# Designing a nanobody against a Methanospirillum PilT protein-like protein

Target, a PilT protein-like protein from Methanospirillum: MNIFIDSNILIFANLGDSPEYPIVRSIIHDYVENDARFIINSIIVSEVHYKLRKFLGSEESEKRMIKILNSSHITYLPIDNSTILRAIGLSNRQNVMTNDAIIGQHALDVESDGILTDNYRDFKKIPELHVIGIC

Starting nanobody, numbered sequentially along the chain: QVQLVESGGGLVQPGGSLRLSCAASGSTGKLIVMGWYRQAPGEQRESVASMTDYGDTYYADSVKGRFTISRDNAKNTVALQMNSLKPEDTAVYYCHAVVFKNGLAYHYWGQGTQVTVSS

Predicted starting complex, target first:
Amino acid sequence: MNIFIDSNILIFANLGDSPEYPIVRSIIHDYVENDARFIINSIIVSEVHYKLRKFLGSEESEKRMIKILNSSHITYLPIDNSTILRAIGLSNRQNVMTNDAIIGQHALDVESDGILTDNYRDFKKIPELHVIGIC
Amino acid sequence: QVQLVESGGGLVQPGGSLRLSCAASGSTGKLIVMGWYRQAPGEQRESVASMTDYGDTYYADSVKGRFTISRDNAKNTVALQMNSLKPEDTAVYYCHAVVFKNGLAYHYWGQGTQVTVSS
């Protein structure tokens, strides 16, 4: 399985300071045990680094981002122009916030198996997208 | 449908100890997390401690070093050992469980048990 992993899921897993941490860790653990791969893109990377930098500072956040990007279970995929154009349309038609629309459209365009997110309600607005929710 | 039954609440003096227990029944999926929340009058419900089915834990900062969570997966039970209790620990404590099934996490709550820390 190839599953997009939303920014907040990675943040919860890396900081460990919230009640979502054990839920996120358990779900990630189960998918990894079943040979799943997690997909991230530039939007996800940007959002994760912004938060980790705020909480951990520049040096530690860089170390964490390098670890994430080098993980054998994580694949980075670039976003192309056609995905962005489709995401803008999707955002307007389904009333989905810009970053979520780009992430969700990218998950559709690369024919992924879905997205793991803490924002089930918003991603479920995206037609044909399989959403794996933590609540 | 998961049903959660708590026990072990009560009245205790500051510095004392209590042990809360919770049993889950009726699960049709994996109980990926079991734990405890609490709510004091006029406050929002807050997470206290939780544990995954493979032993990873979370503790609120206010209870670290004083509370210990434990879990028996074979019996689907979770316990909270509460030591060095303070008046600010006074709250209704709710058992919490999470089942992951068909790509969704389902959250279940017990009825709550009162813990009162007072002289």
């Amino acid at each position: 399985m190839n599953i997009f992993i939303d920014s907040n899921i990675l943040i919860f897993a890396n900081l460990g300071d919230s009640p979502e941490y054990p839920i996120v860790r358990s779900i990630i653990h189960d998918y990894v045990e079943n040979d799943a791969r997690f997909i991230i893109n530039s939007i996800i990377v940007s959002e994760v680094h912004y938060k980790l930098r705020k909480f951990l500072g520049s040096e530690e956040s860089e170390k964490r981002m390098i670890k994430i990007l080098n993980s054998s279970h994580i694949t980075y995929l670039p976003i192309d122009n056609s995905t962005i154009l489709r995401a803008i349309g999707l955002s307007n038609r389904q009333n989905v916030m810009t970053n979520d629309a780009i992430i969700g459209q990218h998950a559709l365009d690369v024919e992924s198996d879905g997205i793991l997110t803490d924002n089930y309600r918003d991603f479920k607005k995206i037609p044909e997208l399989h959403v794996i929710g933590i609540c | 449908q998961v049903q959660l039954v708590e026990s072990g609440g009560g009245l205790v003096q500051p510095g004392g100890s209590l042990r809360l227990s919770c049993a889950a029944s009726g699960s049709t999926g994996k109980l990926i997390v079991m734990g405890w929340y609490r709510q004091a009058p006029g406050e929002q419900r807050e997470s206290v401690a939780s544990m995954t089915d493979y032993g990873d834990t979370y503790y609120a900062d206010s209870v670290k070093g004083r509370f210990t969570i434990s879990r028996d997966n074979a019996k689907n039970t979770v316990a909270l050992q509460m030591n060095s209790l303070k008046p600010e620990d006074t709250a209704v404590y709710y058992c919490h469980a999470v089942v992951f099934k068909n790509g969704l996490a389902y959250h279940y709550w017990g009825q709550g048990t009162q813990v009162t820390v007072s002289s």

Nothing was measured in the lab, so every structure and outcome here is a computed prediction.

## Trial 1

With S50R and Y58F, the nanobody was expected to bind far more weakly than the starting design, which remained the incumbent. In CDR2, Ser50 had grazed target Pro22, while Tyr58 had lain against target Asp17, Ser18, Pro19 and Pro22. The variant could not be placed reliably, so crowding by the long arginine was only a possible cause.

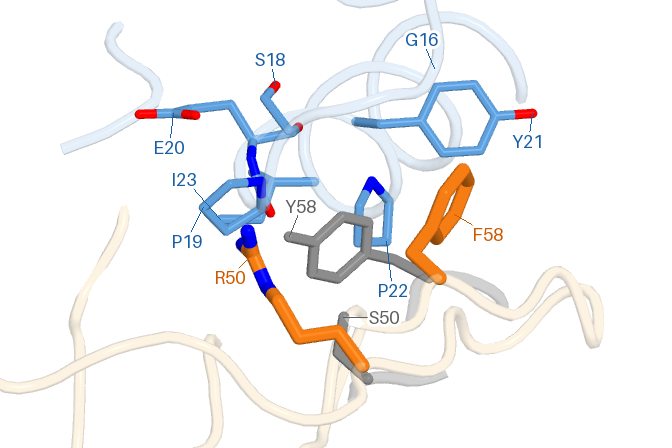
Y58F and S50R laid onto the earlier design's pose near target Ser18, Pro19 and Pro22, with old side chains gray, new ones orange and target residues blue. Here and below, any dashes link polar atoms that lie close in one sampled model; the text counts only contacts that most of the models share.

## Trial 2

The changes T28S and D53N improved predicted binding, and both entered the incumbent. Position 28 in CDR1 made no lasting contact either way. In CDR2, Asp53 had only brushed target Ser26, whereas Asn53, whose amide can donate as well as accept, hydrogen-bonded to it. Binder Tyr54 traded its hydrogen bond to the target's Arg25 backbone for one to Asp30, and binder His107 stopped packing against target Cys135. The new bond to Ser26 was a plausible, though unisolated, source of the gain.

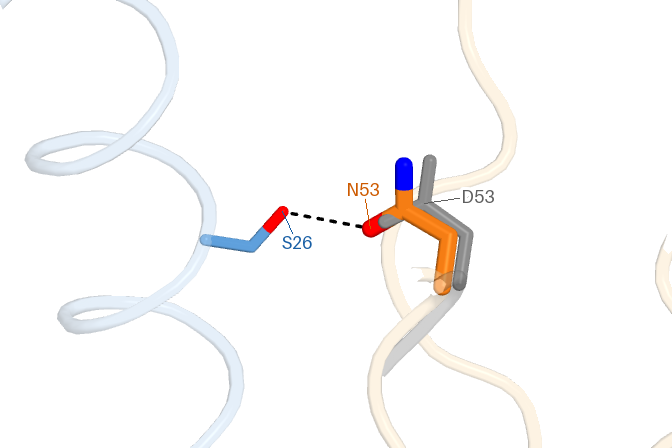
D53N beside target Ser26.

## Trial 3

Together, Y54S and G103L reduced the modelled affinity, and the incumbent stood. Tyr54 had covered target Ser26, His29 and Asp30; the short serine held none of them, and binder Thr52 and Asn53 also let go of Ser26. In CDR3, Leu103 reached target Tyr31 and Ile132 but lost the glycine's backbone hydrogen bond to target Gly133.

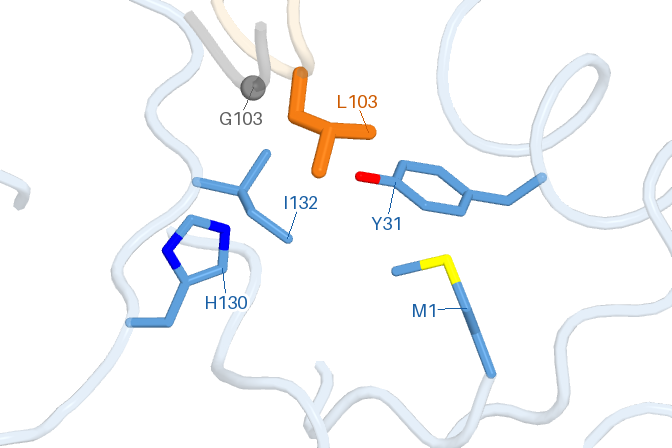
G103L with target Tyr31, His130 and Ile132.

## Trial 4

Given I32S and F100Y, the variant was predicted to fall far short of the incumbent. Ile32 in CDR1 had rested on target Ser26 and Ile27, and serine made only glancing contacts. Phe100 in CDR3 had nestled among target Ile27, Tyr31 and Ile132. Tyrosine kept only Ile27 and hydrogen-bonded to the target's Gly133 backbone, which lost its bonds to binder Gly103 and Ala105. The added hydroxyl may have disrupted that pairing.

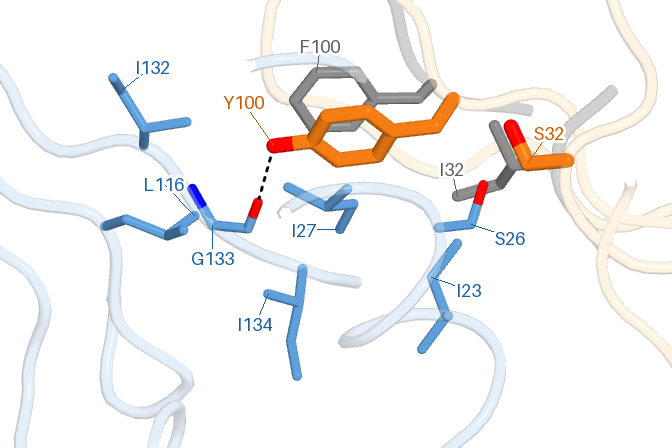
F100Y and I32S with target Ser26, Ile27, Ile132 and Gly133.

## Trial 5

For K30Y with F100K, predicted binding dropped sharply, and no trustworthy pose emerged. Tyrosine could not reproduce the salt bridge from Lys30 in CDR1 to target Asp30, and lysine at 100 brought a charge to a largely hydrophobic site. Either might have been costly.

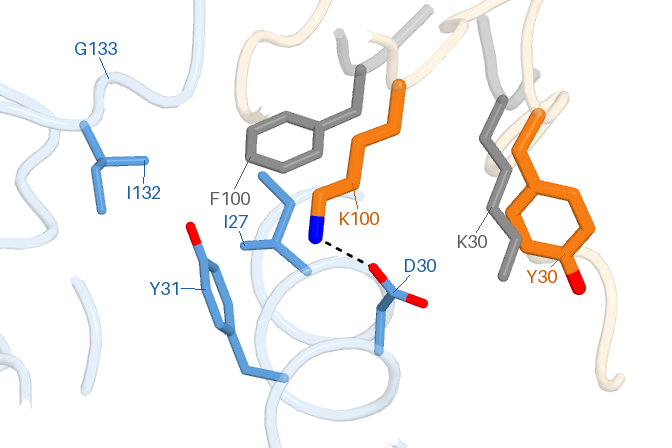
F100K and K30Y with target Ile27, Asp30, Tyr31 and Ile132.

## Trial 6

V98I with F100N was strongly affinity-reducing in the model. Val98 in CDR3 had packed against target Ile23. Isoleucine added a little bulk there, while asparagine replaced the Phe100 ring with a small polar group. The latter looked the harsher change, but the pose was too uncertain to tell.

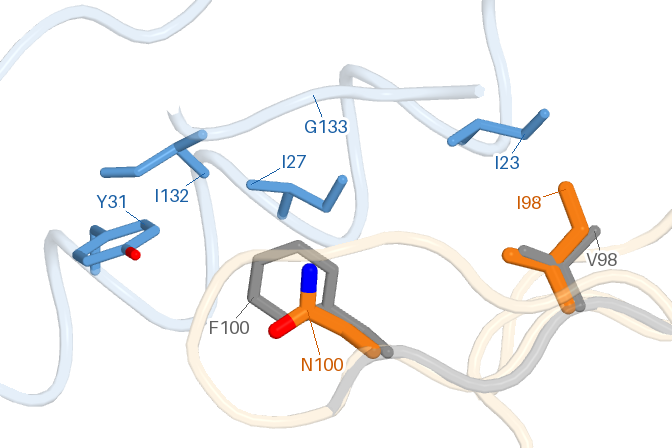
F100N and V98I laid onto the earlier design's pose near target Ile23, Ile27 and Tyr31.

## Trial 7

Carrying T52S and Y54R, the variant was expected to surpass the incumbent, and it took over. Ser52 kept the threonine's contact with target Pro22 but not with Ser26. Arg54 gave up the tyrosine's contacts with target Ser26 and Asp30, instead lying against target His29 and hydrogen-bonding to it. Binder Asp56 also gained packing against target Tyr21. Arginine's long stem and donor-rich tip seemed to suit His29, although the two changes could not be separated.

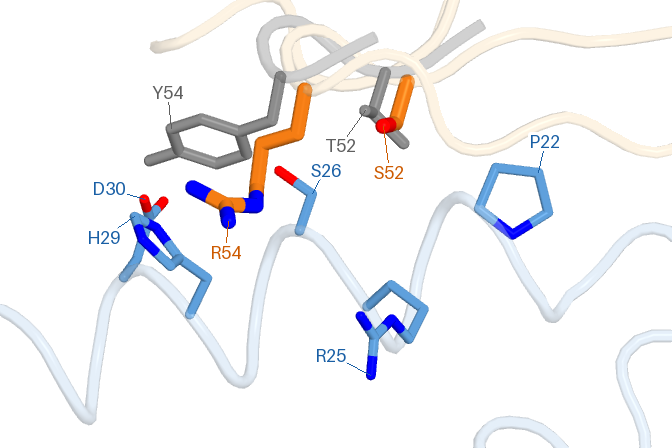
Y54R and T52S with target Pro22, Ser26, His29 and Asp30.

## Trial 8

With V33L and F100W, computed binding weakened. Leu33 in CDR1 met target Pro22 and Ile23 as valine had, and Trp100 kept the phenylalanine's partners. However, binder Val98 lost target Ile23, binder Lys30 lost its packing on target Asp30, and binder Arg54 came close to the like-charged target Arg25. The extra bulk may have nudged neighboring residues out of place.

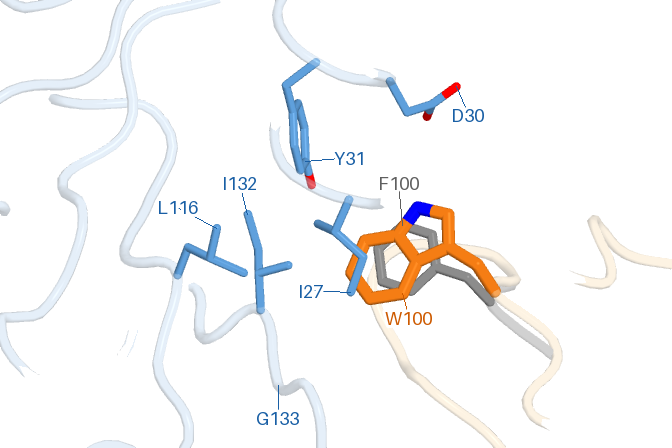
F100W with target Ile27, Tyr31 and Ile132.

## Trial 9

The pairing of R54P and A105P lowered the predicted affinity. Pro54 still touched target His29 but could not hydrogen-bond to it, and binder Asn53 lost its bond to target Ser26. In CDR3, Pro105 packed against target Gly133 and Ile134 but lacked the alanine's backbone bond to Gly133, consistent with proline having no amide hydrogen to donate.

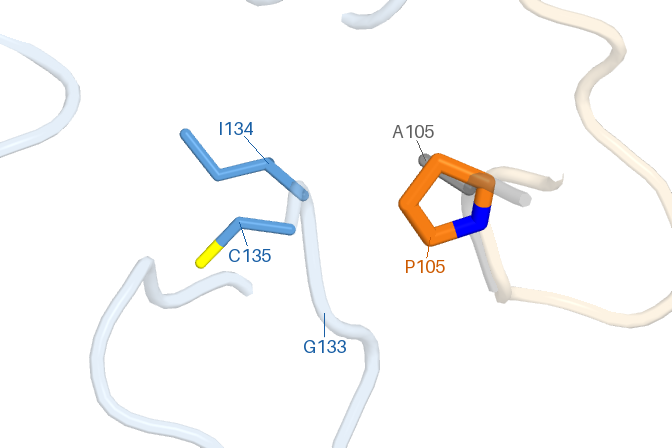
A105P with target Gly133, Ile134 and Cys135.

## Trial 10

Given S52Y and Y58I, the variant was expected to bind much less well than the incumbent. Its pose could not be settled. A large ring may not have fitted where Ser52 met target Pro22, and isoleucine may have covered the target's Asp17–Pro19 loop less well than Tyr58.

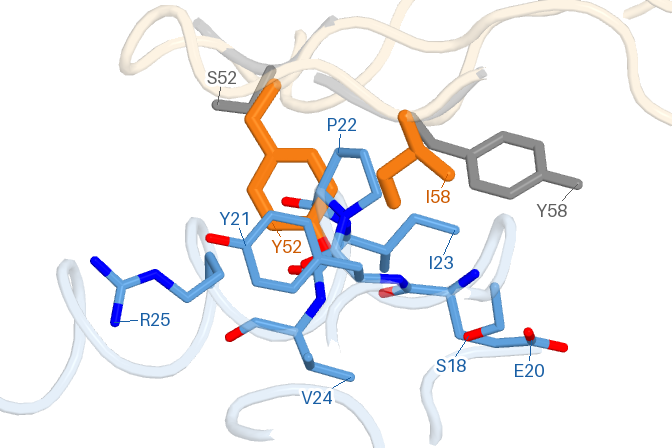
Y58I and S52Y laid onto the earlier design's pose near target Ser18, Tyr21, Pro22 and Arg25.

## Trial 11

For I32M with G103W, the prediction was weaker binding. Met32 kept the isoleucine's partners and reached target Asp30, against which binder Lys30 no longer packed. Trp103 spread over target Met1, Tyr31 and Ile132 but, like leucine earlier, forfeited the backbone bond to target Gly133.

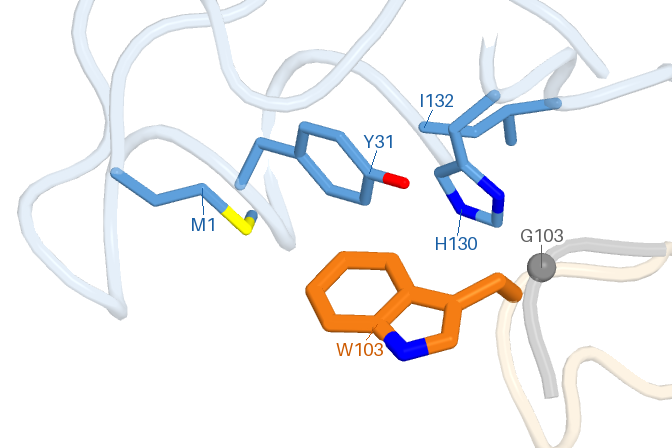
G103W with target Met1, Tyr31 and Ile132.

## Trial 12

I32F combined with F100W reduced the computed affinity. Phe32 added target Asp30 to the isoleucine's contacts, and Trp100 again matched the phenylalanine's. Yet binder Gly103 lost its bond to target Gly133, suggesting that the larger rings had shifted CDR3.

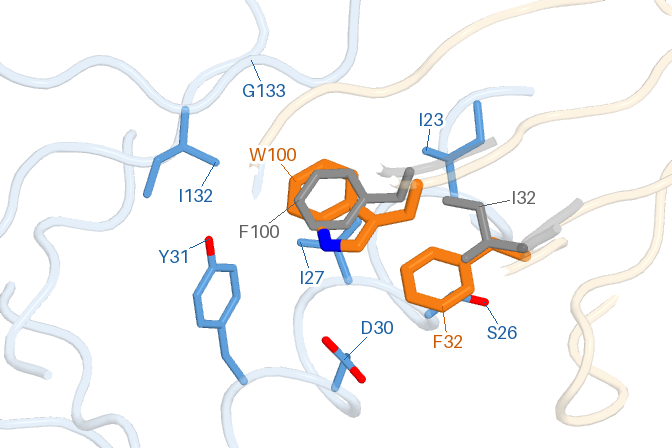
F100W and I32F with target Ser26, Ile27, Asp30, Tyr31 and Ile132.

## Trial 13

With V33Y and G103S, the variant was predicted to fall short of the incumbent. Ser103 preserved the backbone bond to target Gly133, hydrogen-bonded to target His130 and touched Ile132. Tyr33 retained target Pro22 and Ile23, but nearby binder Lys30 and Ile32 lost packing against target Asp30 and Ser26, respectively. The bulky tyrosine may have unsettled CDR1.

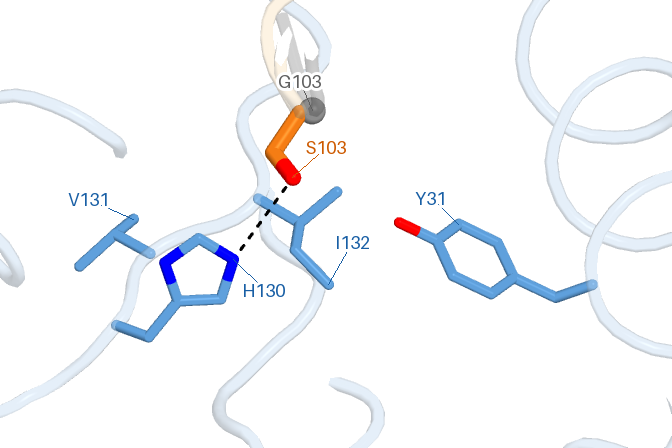
G103S with target His130, Val131 and Ile132.

## Trial 14

The changes R54S and G103V weakened modelled binding. Val103 kept the backbone bond to target Gly133 and added packing against target Ile132. Ser54, however, scarcely reached target His29, and losing the arginine's hold there was the most visible cost.

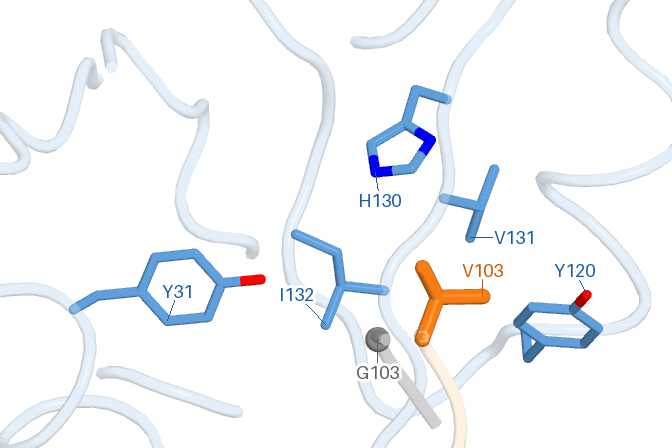
G103V with target Tyr31, His130 and Ile132.

## Trial 15

V98A with F100V greatly reduced the predicted affinity. Ala98 no longer held target Ile23, and Val100 left the phenylalanine's three partners, touching only target Asp30. Binder Ile32 also lost target Ile27, and binder Asn53 its bond to target Ser26. Shrinking both side chains apparently hollowed out the hydrophobic center of the interface.

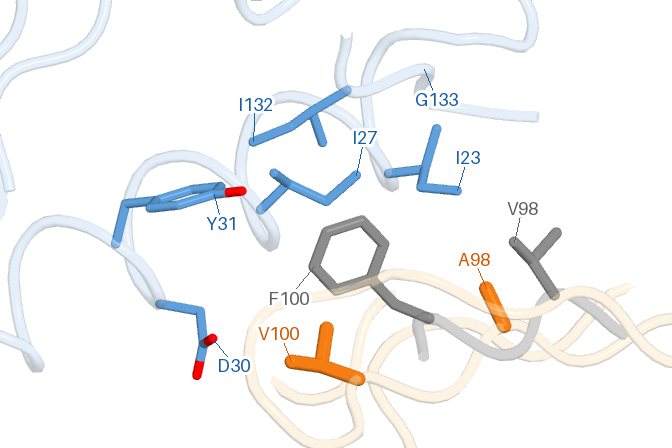
F100V and V98A with target Ile23, Ile27, Asp30 and Tyr31.

## Trial 16

Given K30M and Y58L, the variant was expected to trail the incumbent. Met30 still lay against target Asp30 but had no charge for a salt bridge. Leu58 kept the target's Asp17–Pro19 loop but missed Pro22, which the tyrosine had reached. Either loss could have mattered.

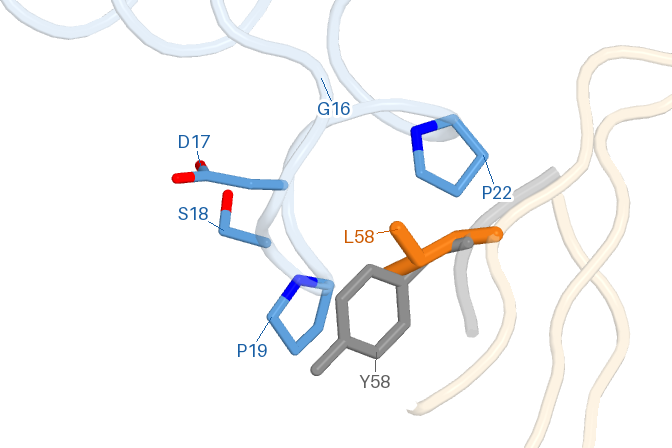
Y58L with target Asp17, Ser18, Pro19 and Pro22.

## Trial 17

For N53T with G103I, computed binding declined. The shorter Thr53 lost the asparagine's hydrogen bond to target Ser26 and found no steady replacement. Ile103 kept the backbone bond to target Gly133 and packed against target His130 and Ile132, evidently without compensating.

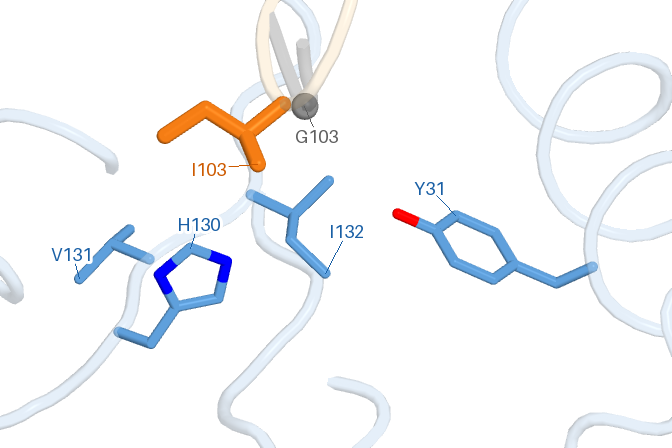
G103I with target His130, Val131 and Ile132.

## Trial 18

Together, S50Y and H107F cut the predicted affinity severely. Tyr50 packed against target Pro19, which serine had only skimmed. In CDR3, Phe107 touched target Ile23 and Ile134 but could not make the histidine's hydrogen bond to the Ile134 backbone. Binder Phe100 also lost target Ile132. Crowding at 50 and the missing bond were both plausible causes.

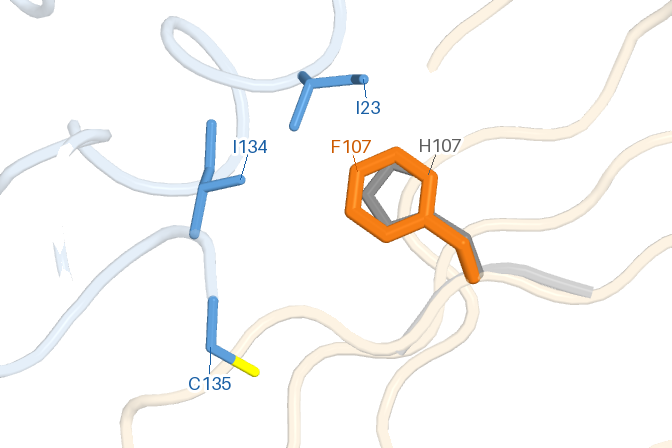
H107F with target Ile23, Ile134 and Cys135.

## The final design

The best design overall came from trial 7 and carried T28S, T52S, D53N and Y54R. It had a confidently modelled interface and was predicted to bind far better than the starting nanobody.

Final sequence: QVQLVESGGGLVQPGGSLRLSCAASGSSGKLIVMGWYRQAPGEQRESVASMSNRGDTYYADSVKGRFTISRDNAKNTVALQMNSLKPEDTAVYYCHAVVFKNGLAYHYWGQGTQVTVSS

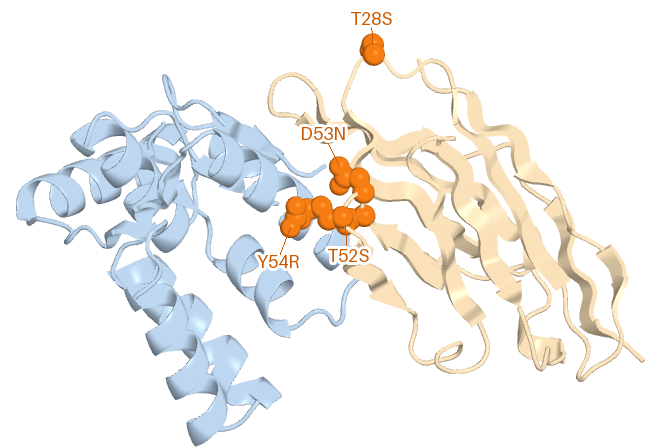
The whole final complex, with the target pale blue, the binder pale orange and side chains that differ from the start as orange spheres.

## What this target wants from a binder

Because every trial paired two changes, the preferences at single positions remained inferences.

The predictions favored a close-fitting hydrophobic center: binder Ile32, Val33 and Val98 against the target helix bearing Pro22, Ile23 and Ile27, and Phe100 among target Ile27, Tyr31 and Ile132. Variants with larger, smaller or more polar residues at these positions all fared worse.

Along that helix, they favored polar side chains with enough reach: binder Lys30 for target Asp30, Asn53 for Ser26, Arg54 for His29 and Asp56 for Arg25. Near target Pro19 and Pro22, small serines at binder 50 and 52 and tyrosine at 58 did best.

At the target's C-terminal end, they favored hydrogen bonds to the backbone, from binder Gly103 and Ala105 to Gly133 and from His107 to Ile134. No variant with a side chain at 103 improved, even when that bond survived. The predictions argued against proline at 105, bulk at 50 or 52, and trading a hydrogen bond or salt bridge for more nonpolar contact.